Interviewer: The target is a YCII-related domain-containing protein. What is its binding site like?

Designer: It is a stretch of beta sheet with neighbouring helices, mixing hydrophobic and charged side chains. All the structures and outcomes here are computed predictions about that interface, not measurements.

Interviewer: The target sequence is: MYAIRVHLETPGDRPLPGPPGAPAVRDGLERGLRGPARLSHARILVTPGAVDAMVFVAAGTLLEAEDGLRTAWGELTDPDGPLSGWHLLHCEADSRLALGLHELPSHP

The starting 87-residue minibinder is: SMRVTVKVDGILVTVEIEKLSEDKLELTYYSPDGEEVPRNIVPNEPDPRVIMEYIVGLARLYVAAGLKVAPAKPGEEPNDVTVEPNQ

Predicted complex (target, then binder):
């Protein structure tokens, strides 16, 4: 399972009509994921000028998770999509915590 | 319930973990500015490393998006990651 940080912004020239709410973005991501990648969980923060998300993807490899998400976000930003004209500025794994985590509770 | 403390970009984030059902956990994040704490309901995954990815990943999102969480108490040094046992 991979945690992927995502950041989108509007182009900067003029405001677009307000973006869709976070549930609509999440639904679009889940529908747009391809291959074996599956959405495990996502938290999506939507403002008039930015979308910030942490997306947790179940996939066989990190490249599959990242490529699946970039494709899904690309479809959302297409001219017919709910984030038409938005730019995907960051979509990279933030998974250093999977191996470098400090102390976890142990089972007795 | 269980409490986990993580350090993100020099900010100490405290997360309270409560089991809502067999399948769901609630993660409560603390904000220093009196903002409503975001409710995060995540799958109750059996692997605790997956739970930790939810906890820390969401803390990193909130810090990156400008949600400030409470710093360490005055006179205390921030710890790296602190997990309170719930046993």
């Amino acid at each position: 399972m991979y945690a992927i940080r995502v950041h989108l912004e509007t182009p900067g020239d003029r405001p677009l009509p307000g973006p869709p709410g976070a549930p609509a973005v999440r639904d679009g991501l889940e529908r747009g994921l391809r291959g074996p990648a599956r959405l495990s969980h996502a938290r999506i923060l939507v403002t008039p000028g930015a979308v910030d998300a942490m997306v947790f993807v179940a996939a066989g490899t990190l490249l599959e998770a990242e490529d699946g998400l970039r494709t899904a976000w690309g479809e959302l930003t297409d001219p017919d999509g709910p984030l038409s004209g938005w730019h995907l500025l960051h979509c990279e794994a933030d998974s250093r915590l999977a191996l470098g985590l400090h102390e976890l509770p142990s089972h007795p | 319930s269980m409490r986990v403390t993580v350090k993100v970009d020099g900010i100490l984030v405290t997360v309270e973990i409560e089991k809502l059902s067999e399948d769901k956990l609630e993660l409560t994040y603390y904000s220093p500015d009196g903002e409503e704490v975001p409710r995060n309901i995540v799958p109750n995954e059996p692997d605790p490393r997956v739970i930790m990815e939810y906890i820390v990943g969401l803390a990193r999102l909130y810090v990156a998006a400008g949600l400030k969480v409470a710093p360490a108490k005055p006179g205390e040094e921030p710890n790296d990651v602190t997990v309170e046992p719930n046993q």

Each design makes substitutions in the current lead, the best binder so far. Binder Ala65 grazes target Leu45 and Asp52. Where does A65W stand relative to the start?

Designer: Far behind in predicted binding, with no reliable pose. Tryptophan is probably too bulky for this spot on the binder's helix.

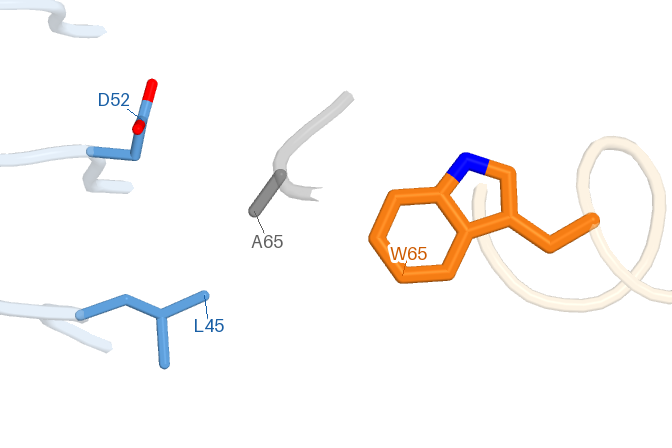
A65W is laid onto the earlier pose near target Leu45 and Asp52, with the old side chain gray, the new one orange and target residues blue. In every panel, a dashed line is a polar contact in that particular model; the text follows the consensus of the predictions, so the two can differ.

Interviewer: On that helix, binder Arg60 forms a salt bridge with target Asp94. Is R60E harmful or helpful?

Designer: Harmful, the prediction suggests, and the pose becomes uncertain. Reversing the charge likely turns attraction into repulsion.

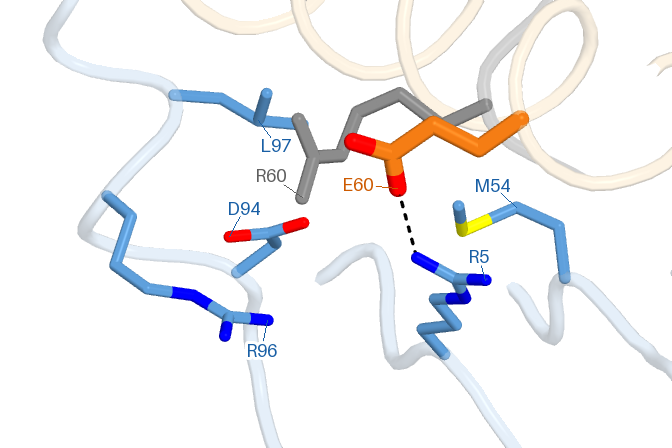
R60E is shown with target Asp94, Arg96 and Leu97.

Interviewer: Binder Leu61 nestles among target Arg43, Leu45, Asp52, Ala53 and Met54. Does L61E raise binding?

Designer: It doesn't; predicted binding falls sharply, and no convincing pose emerges. Burying a charge where leucine fits is probably costly.

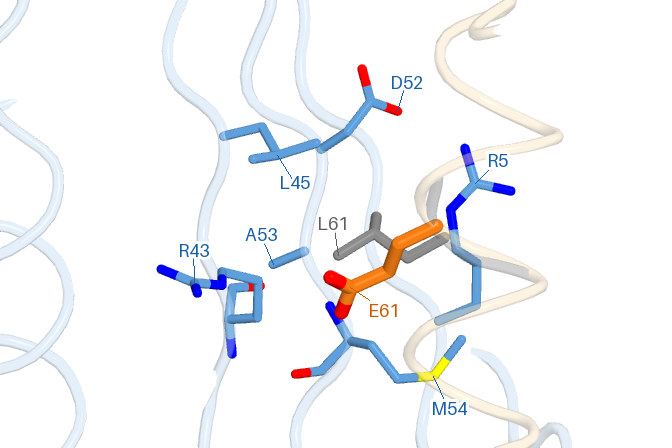
L61E is overlaid on the earlier pose among target Arg43, Leu45, Asp52 and Met54.

Interviewer: Beside that leucine, binder Tyr62 hydrogen-bonds to target Arg43 and leans on Leu45. L61Y/Y62W: keep or toss?

Designer: Toss; modelled binding worsens greatly, and the binder cannot be placed reliably. The larger rings may crowd the sheet, though either could be responsible.

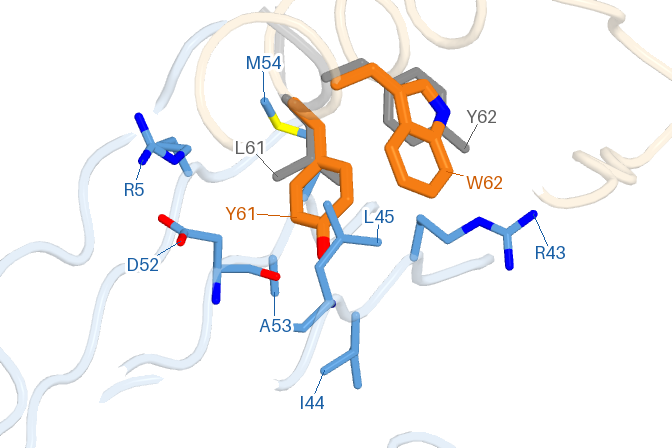
L61Y/Y62W is overlaid on the earlier pose near target Arg43, Leu45 and Met54.

Interviewer: Binder Pro43, on the fourth strand, rests on target His41, while binder Gly57, in the helix, skims target Met54, Phe56 and Leu97. Rate P43I/G57A.

Designer: Very harmful, most likely, with no dependable pose predicted. The helix may need glycine to approach closely, but losing the proline could also matter.

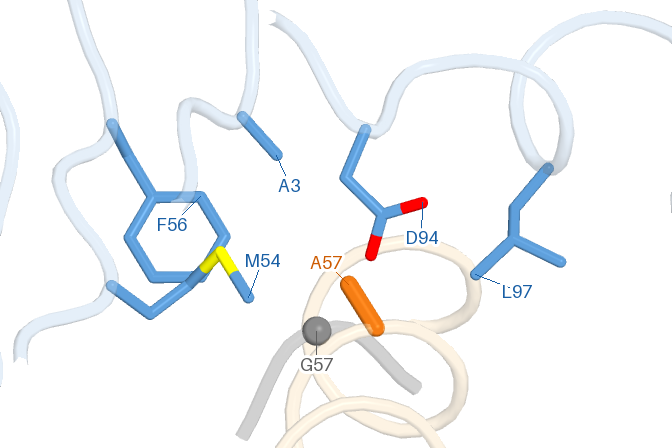
G57A is overlaid on the earlier pose facing target Met54, Phe56 and Leu97.

Interviewer: Binder Glu53, in the helix, only brushes target Met1, Tyr2 and Phe56. Is E53A worth synthesizing for tighter binding?

Designer: Yes, likely worth it: predicted binding improves, making this the current lead. The pose shifts, and binder Ala53 meets target Leu101 in place of binder Met52. Removing a charge from hydrophobic surroundings plausibly helps.

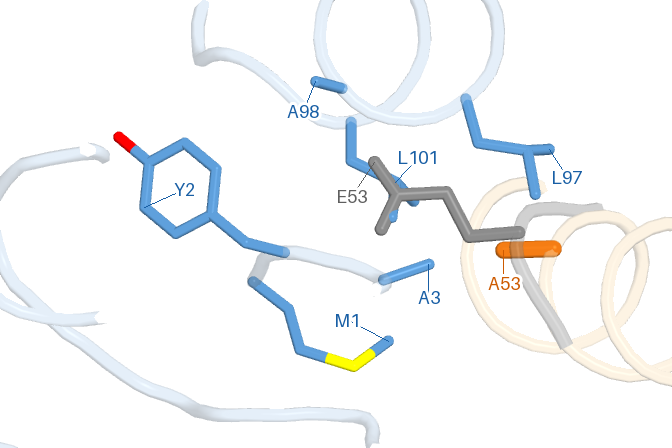
E53A is shown with target Met1, Tyr2, Leu97 and Leu101.

Interviewer: Binder Leu12, on the second strand, and Val81, in a loop, make no lasting target contact. Where does L12Y/V81F stand?

Designer: About level with the current lead in the predictions, so it is not adopted. The tyrosine stays out of contact and the phenylalanine just grazes target Ala22, probably too little to matter.

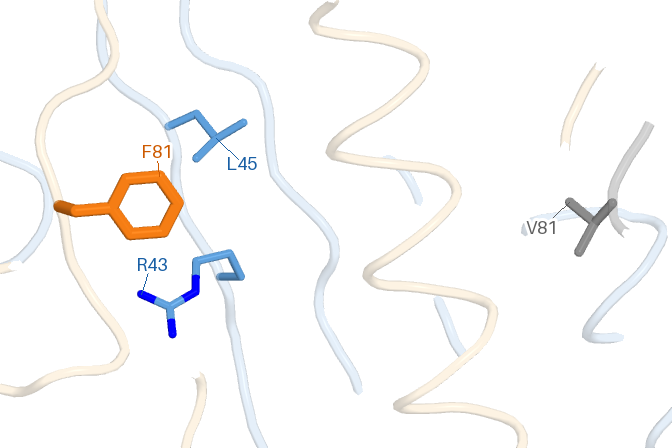
V81F is shown near target Arg43 and Leu45, with the old binder laid onto the new pose.

Interviewer: Binder Tyr54, in the helix, lies against target Met1, His41 and Phe56 and hydrogen-bonds to Ser40. Is Y54D harmful or helpful?

Designer: Very harmful, by the prediction, leaving no trustworthy pose. A short, charged aspartate presumably cannot replace the ring's broad packing.

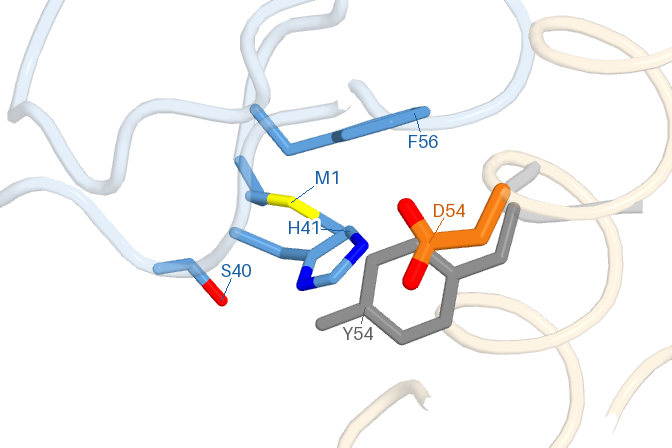
Y54D is overlaid on the earlier pose beside target Met1, Ser40, His41 and Phe56.

Interviewer: Binder Arg60 pairs with target Asp94 but sits near the like charge of target Arg96; binder Val81 still lacks a partner. Does R60Y/V81T raise binding?

Designer: It doesn't; computed binding is roughly flat, so the current lead stays. Binder Tyr60 lies against target Asp94, Arg96 and Leu97. Binder Thr81 hydrogen-bonds to target Arg43 and, backbone to backbone, Val46, while binder Asp9 gains a salt bridge to target Arg96. These gains may offset the lost bridge.

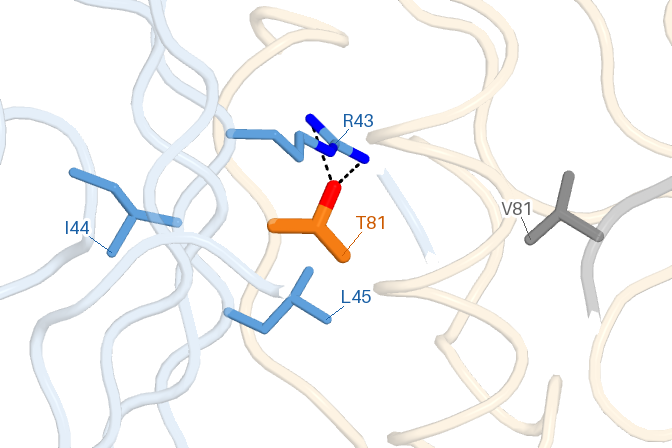
V81T is shown near target Arg43, Ile44 and Leu45, with the old binder laid onto the new pose.

Interviewer: Binder Gly57 skims target Met54, Phe56 and Leu97, and the binder's loop residue Asp80 has no steady contact. G57V/D80Y: keep or toss?

Designer: Toss; expected binding drops steeply, with no clear pose. Crowding at binder position 57 would fit both designs that enlarge it, but neither isolates that substitution.

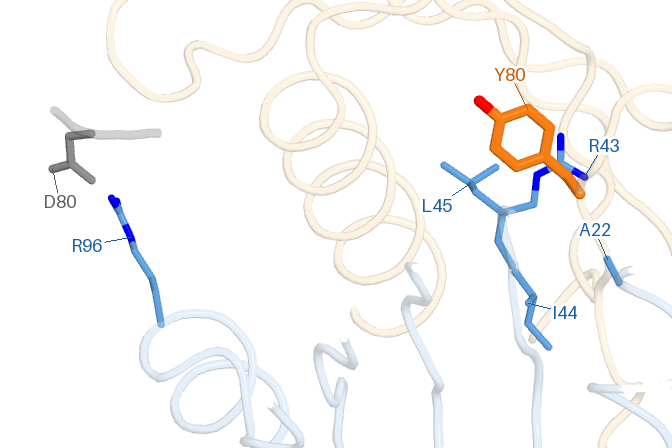
D80Y is overlaid on the earlier pose near target Ala22, Arg43 and Leu45.

Interviewer: In the binder's helix, Arg49 brushes target Leu101, His102, Leu104 and Pro105, and binder Ala53 touches that same leucine. Rate R49N/A53K.

Designer: Very harmful, most likely; the model finds no settled pose. Lysine returns a charge to a hydrophobic patch, though losing the arginine may contribute.

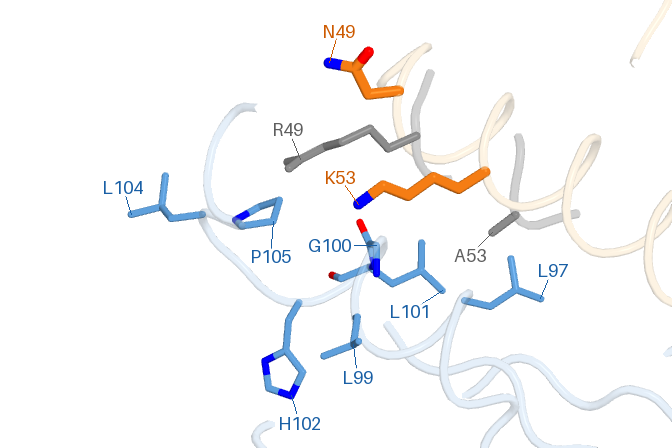
R49N/A53K is overlaid on the earlier pose near target Leu97, Leu101 and His102.

Interviewer: Binder Val42, on the fourth strand, sits against target His41, which binder Tyr54 contacts along with target Met1, Ser40 and Phe56. Is V42Q/Y54S worth synthesizing?

Designer: No, it is predicted to bind far worse, and its placement is uncertain. Losing the ring may be enough, as with Y54D; the glutamine's share is unknown.

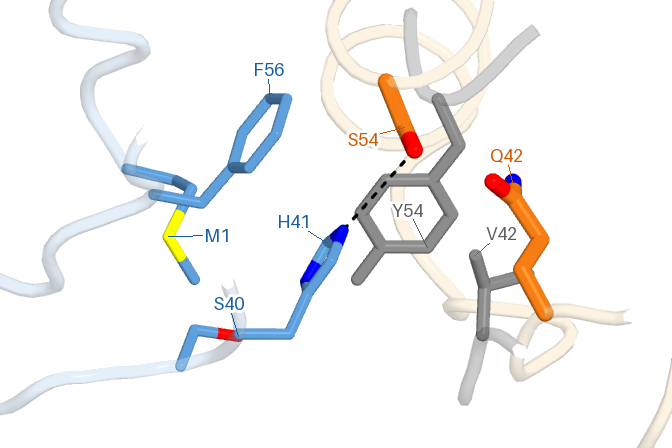
V42Q/Y54S is shown with target Met1, Ser40, His41 and Phe56.

Interviewer: Binder Leu58, in the helix, presses on target Arg43 and Phe56, and binder Ala65 grazes target Leu45. Where does L58V/A65D stand?

Designer: Roughly level in predicted binding, and it is not carried forward. Both new residues keep those contacts, suggesting modest side chains fit. Binder Asn40 moves its hydrogen bond from target Arg43 to His41, and binder Tyr62 leaves target Leu45.

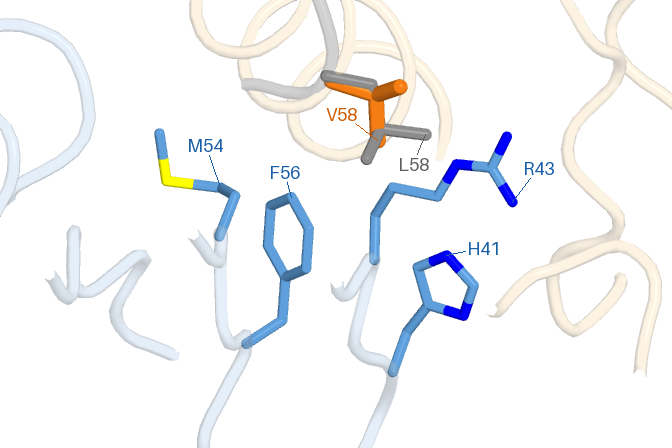
L58V is shown with target His41, Arg43, Met54 and Phe56.

Interviewer: Binder Ala53 touches target Leu101, while binder Asn79, in the loop, has no stable partner. Is A53M/N79D harmful or helpful?

Designer: Helpful, the prediction says, and it becomes the current lead. Binder Met53 reaches target Met1, Tyr2, Ala3, Phe56, Leu97 and Leu101. Binder Asp79 brushes target Arg43, and binder Asp80 gains a salt bridge to target Arg26. Hydrophobic filling and charge pairing may both contribute.

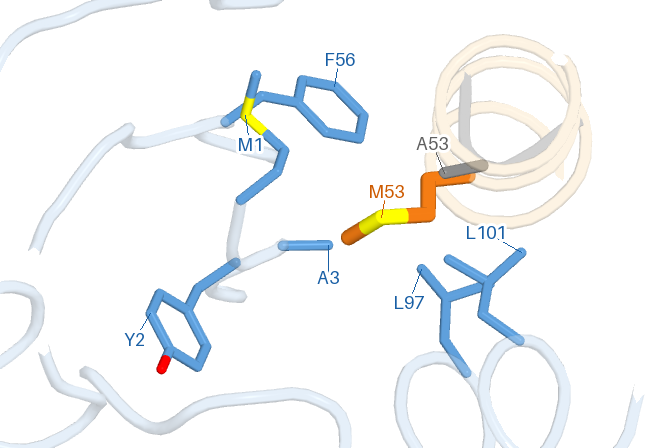
A53M is shown among target Met1, Tyr2, Ala3, Phe56, Leu97 and Leu101.

Interviewer: Binder Asn40, on the fourth strand, hydrogen-bonds to target Arg43, and binder Arg49 now rests on target Leu101. Does N40Y/R49I raise binding?

Designer: It doesn't; it greatly lowers modelled binding and leaves no credible pose. Tyrosine may be too large for that polar contact, or the arginine may be missed.

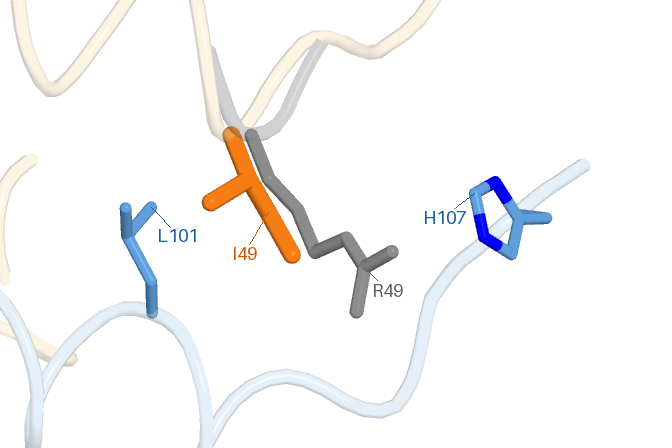
R49I is overlaid on the earlier pose near target Leu101 and His107.

Interviewer: Binder Asn40 has that bond to target Arg43, and binder Val50, in the helix, just reaches target Met1. N40D/V50D: keep or toss?

Designer: Keep; predicted binding improves greatly. Binder Asp40 forms a salt bridge with target Arg43 and a hydrogen bond with His41, and binder Asp50 settles against target Met1.

Binder Arg39 gains a backbone hydrogen bond to target Arg43, and binder Tyr54 and Leu58 gain packing against target Met1 and His41, respectively. Binder Pro43, Tyr54 and Asp80 lose their respective links to target His41, Ser40 and Arg26. The new charge pair is a plausible cause, but neither substitution appears alone.

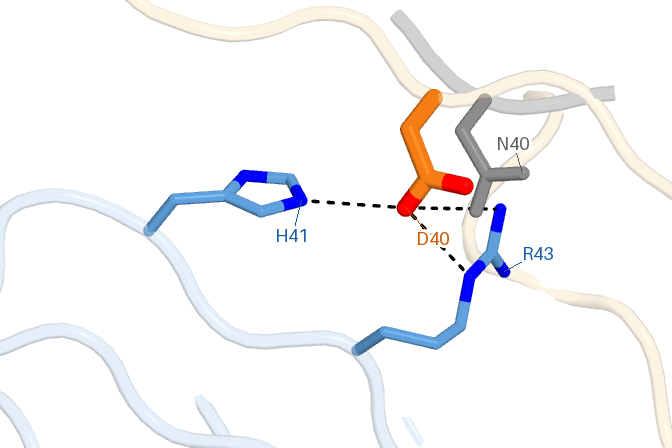
N40D is shown with target His41 and Arg43.

Interviewer: Which design is best overall?

Designer: The one carrying N40D/V50D/E53M/N79D. It has a confidently modelled interface and is predicted to bind far better than the start. Its sequence is: SMRVTVKVDGILVTVEIEKLSEDKLELTYYSPDGEEVPRDIVPNEPDPRDIMMYIVGLARLYVAAGLKVAPAKPGEEPDDVTVEPNQ

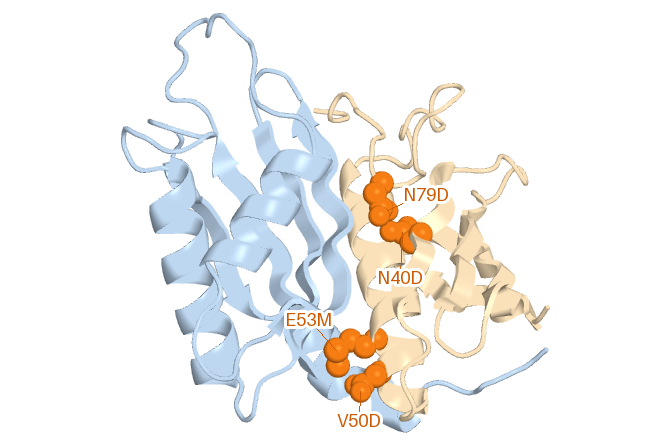
The whole final complex shows the target in pale blue and the binder in pale orange, with side chains that differ from the start as orange spheres.

Interviewer: So what does this target want from a binder?

Designer: The predictions favor a helix with a largely hydrophobic face against the target's sheet. That means a flexible nonpolar residue at binder position 53 and an aromatic at 54, both over target Met1 and Phe56, plus binder Leu61 against target Leu45 and Met54.

Around that core, they favor polar partners for the target's charges. Binder Asp40, Tyr62 and Asp79 converge on target Arg43, and in the final model that last aspartate also pairs with target Arg26. Binder Arg60 suits target Asp94, though tyrosine is tolerated there alongside V81T.

In the binder, they disfavor charge at 53, acids at 54, 60 or 61, and great bulk at 65. Keeping Gly57 and Arg49 and avoiding larger rings at 40, 61 and 62 also looks prudent, although that evidence comes only from paired substitutions.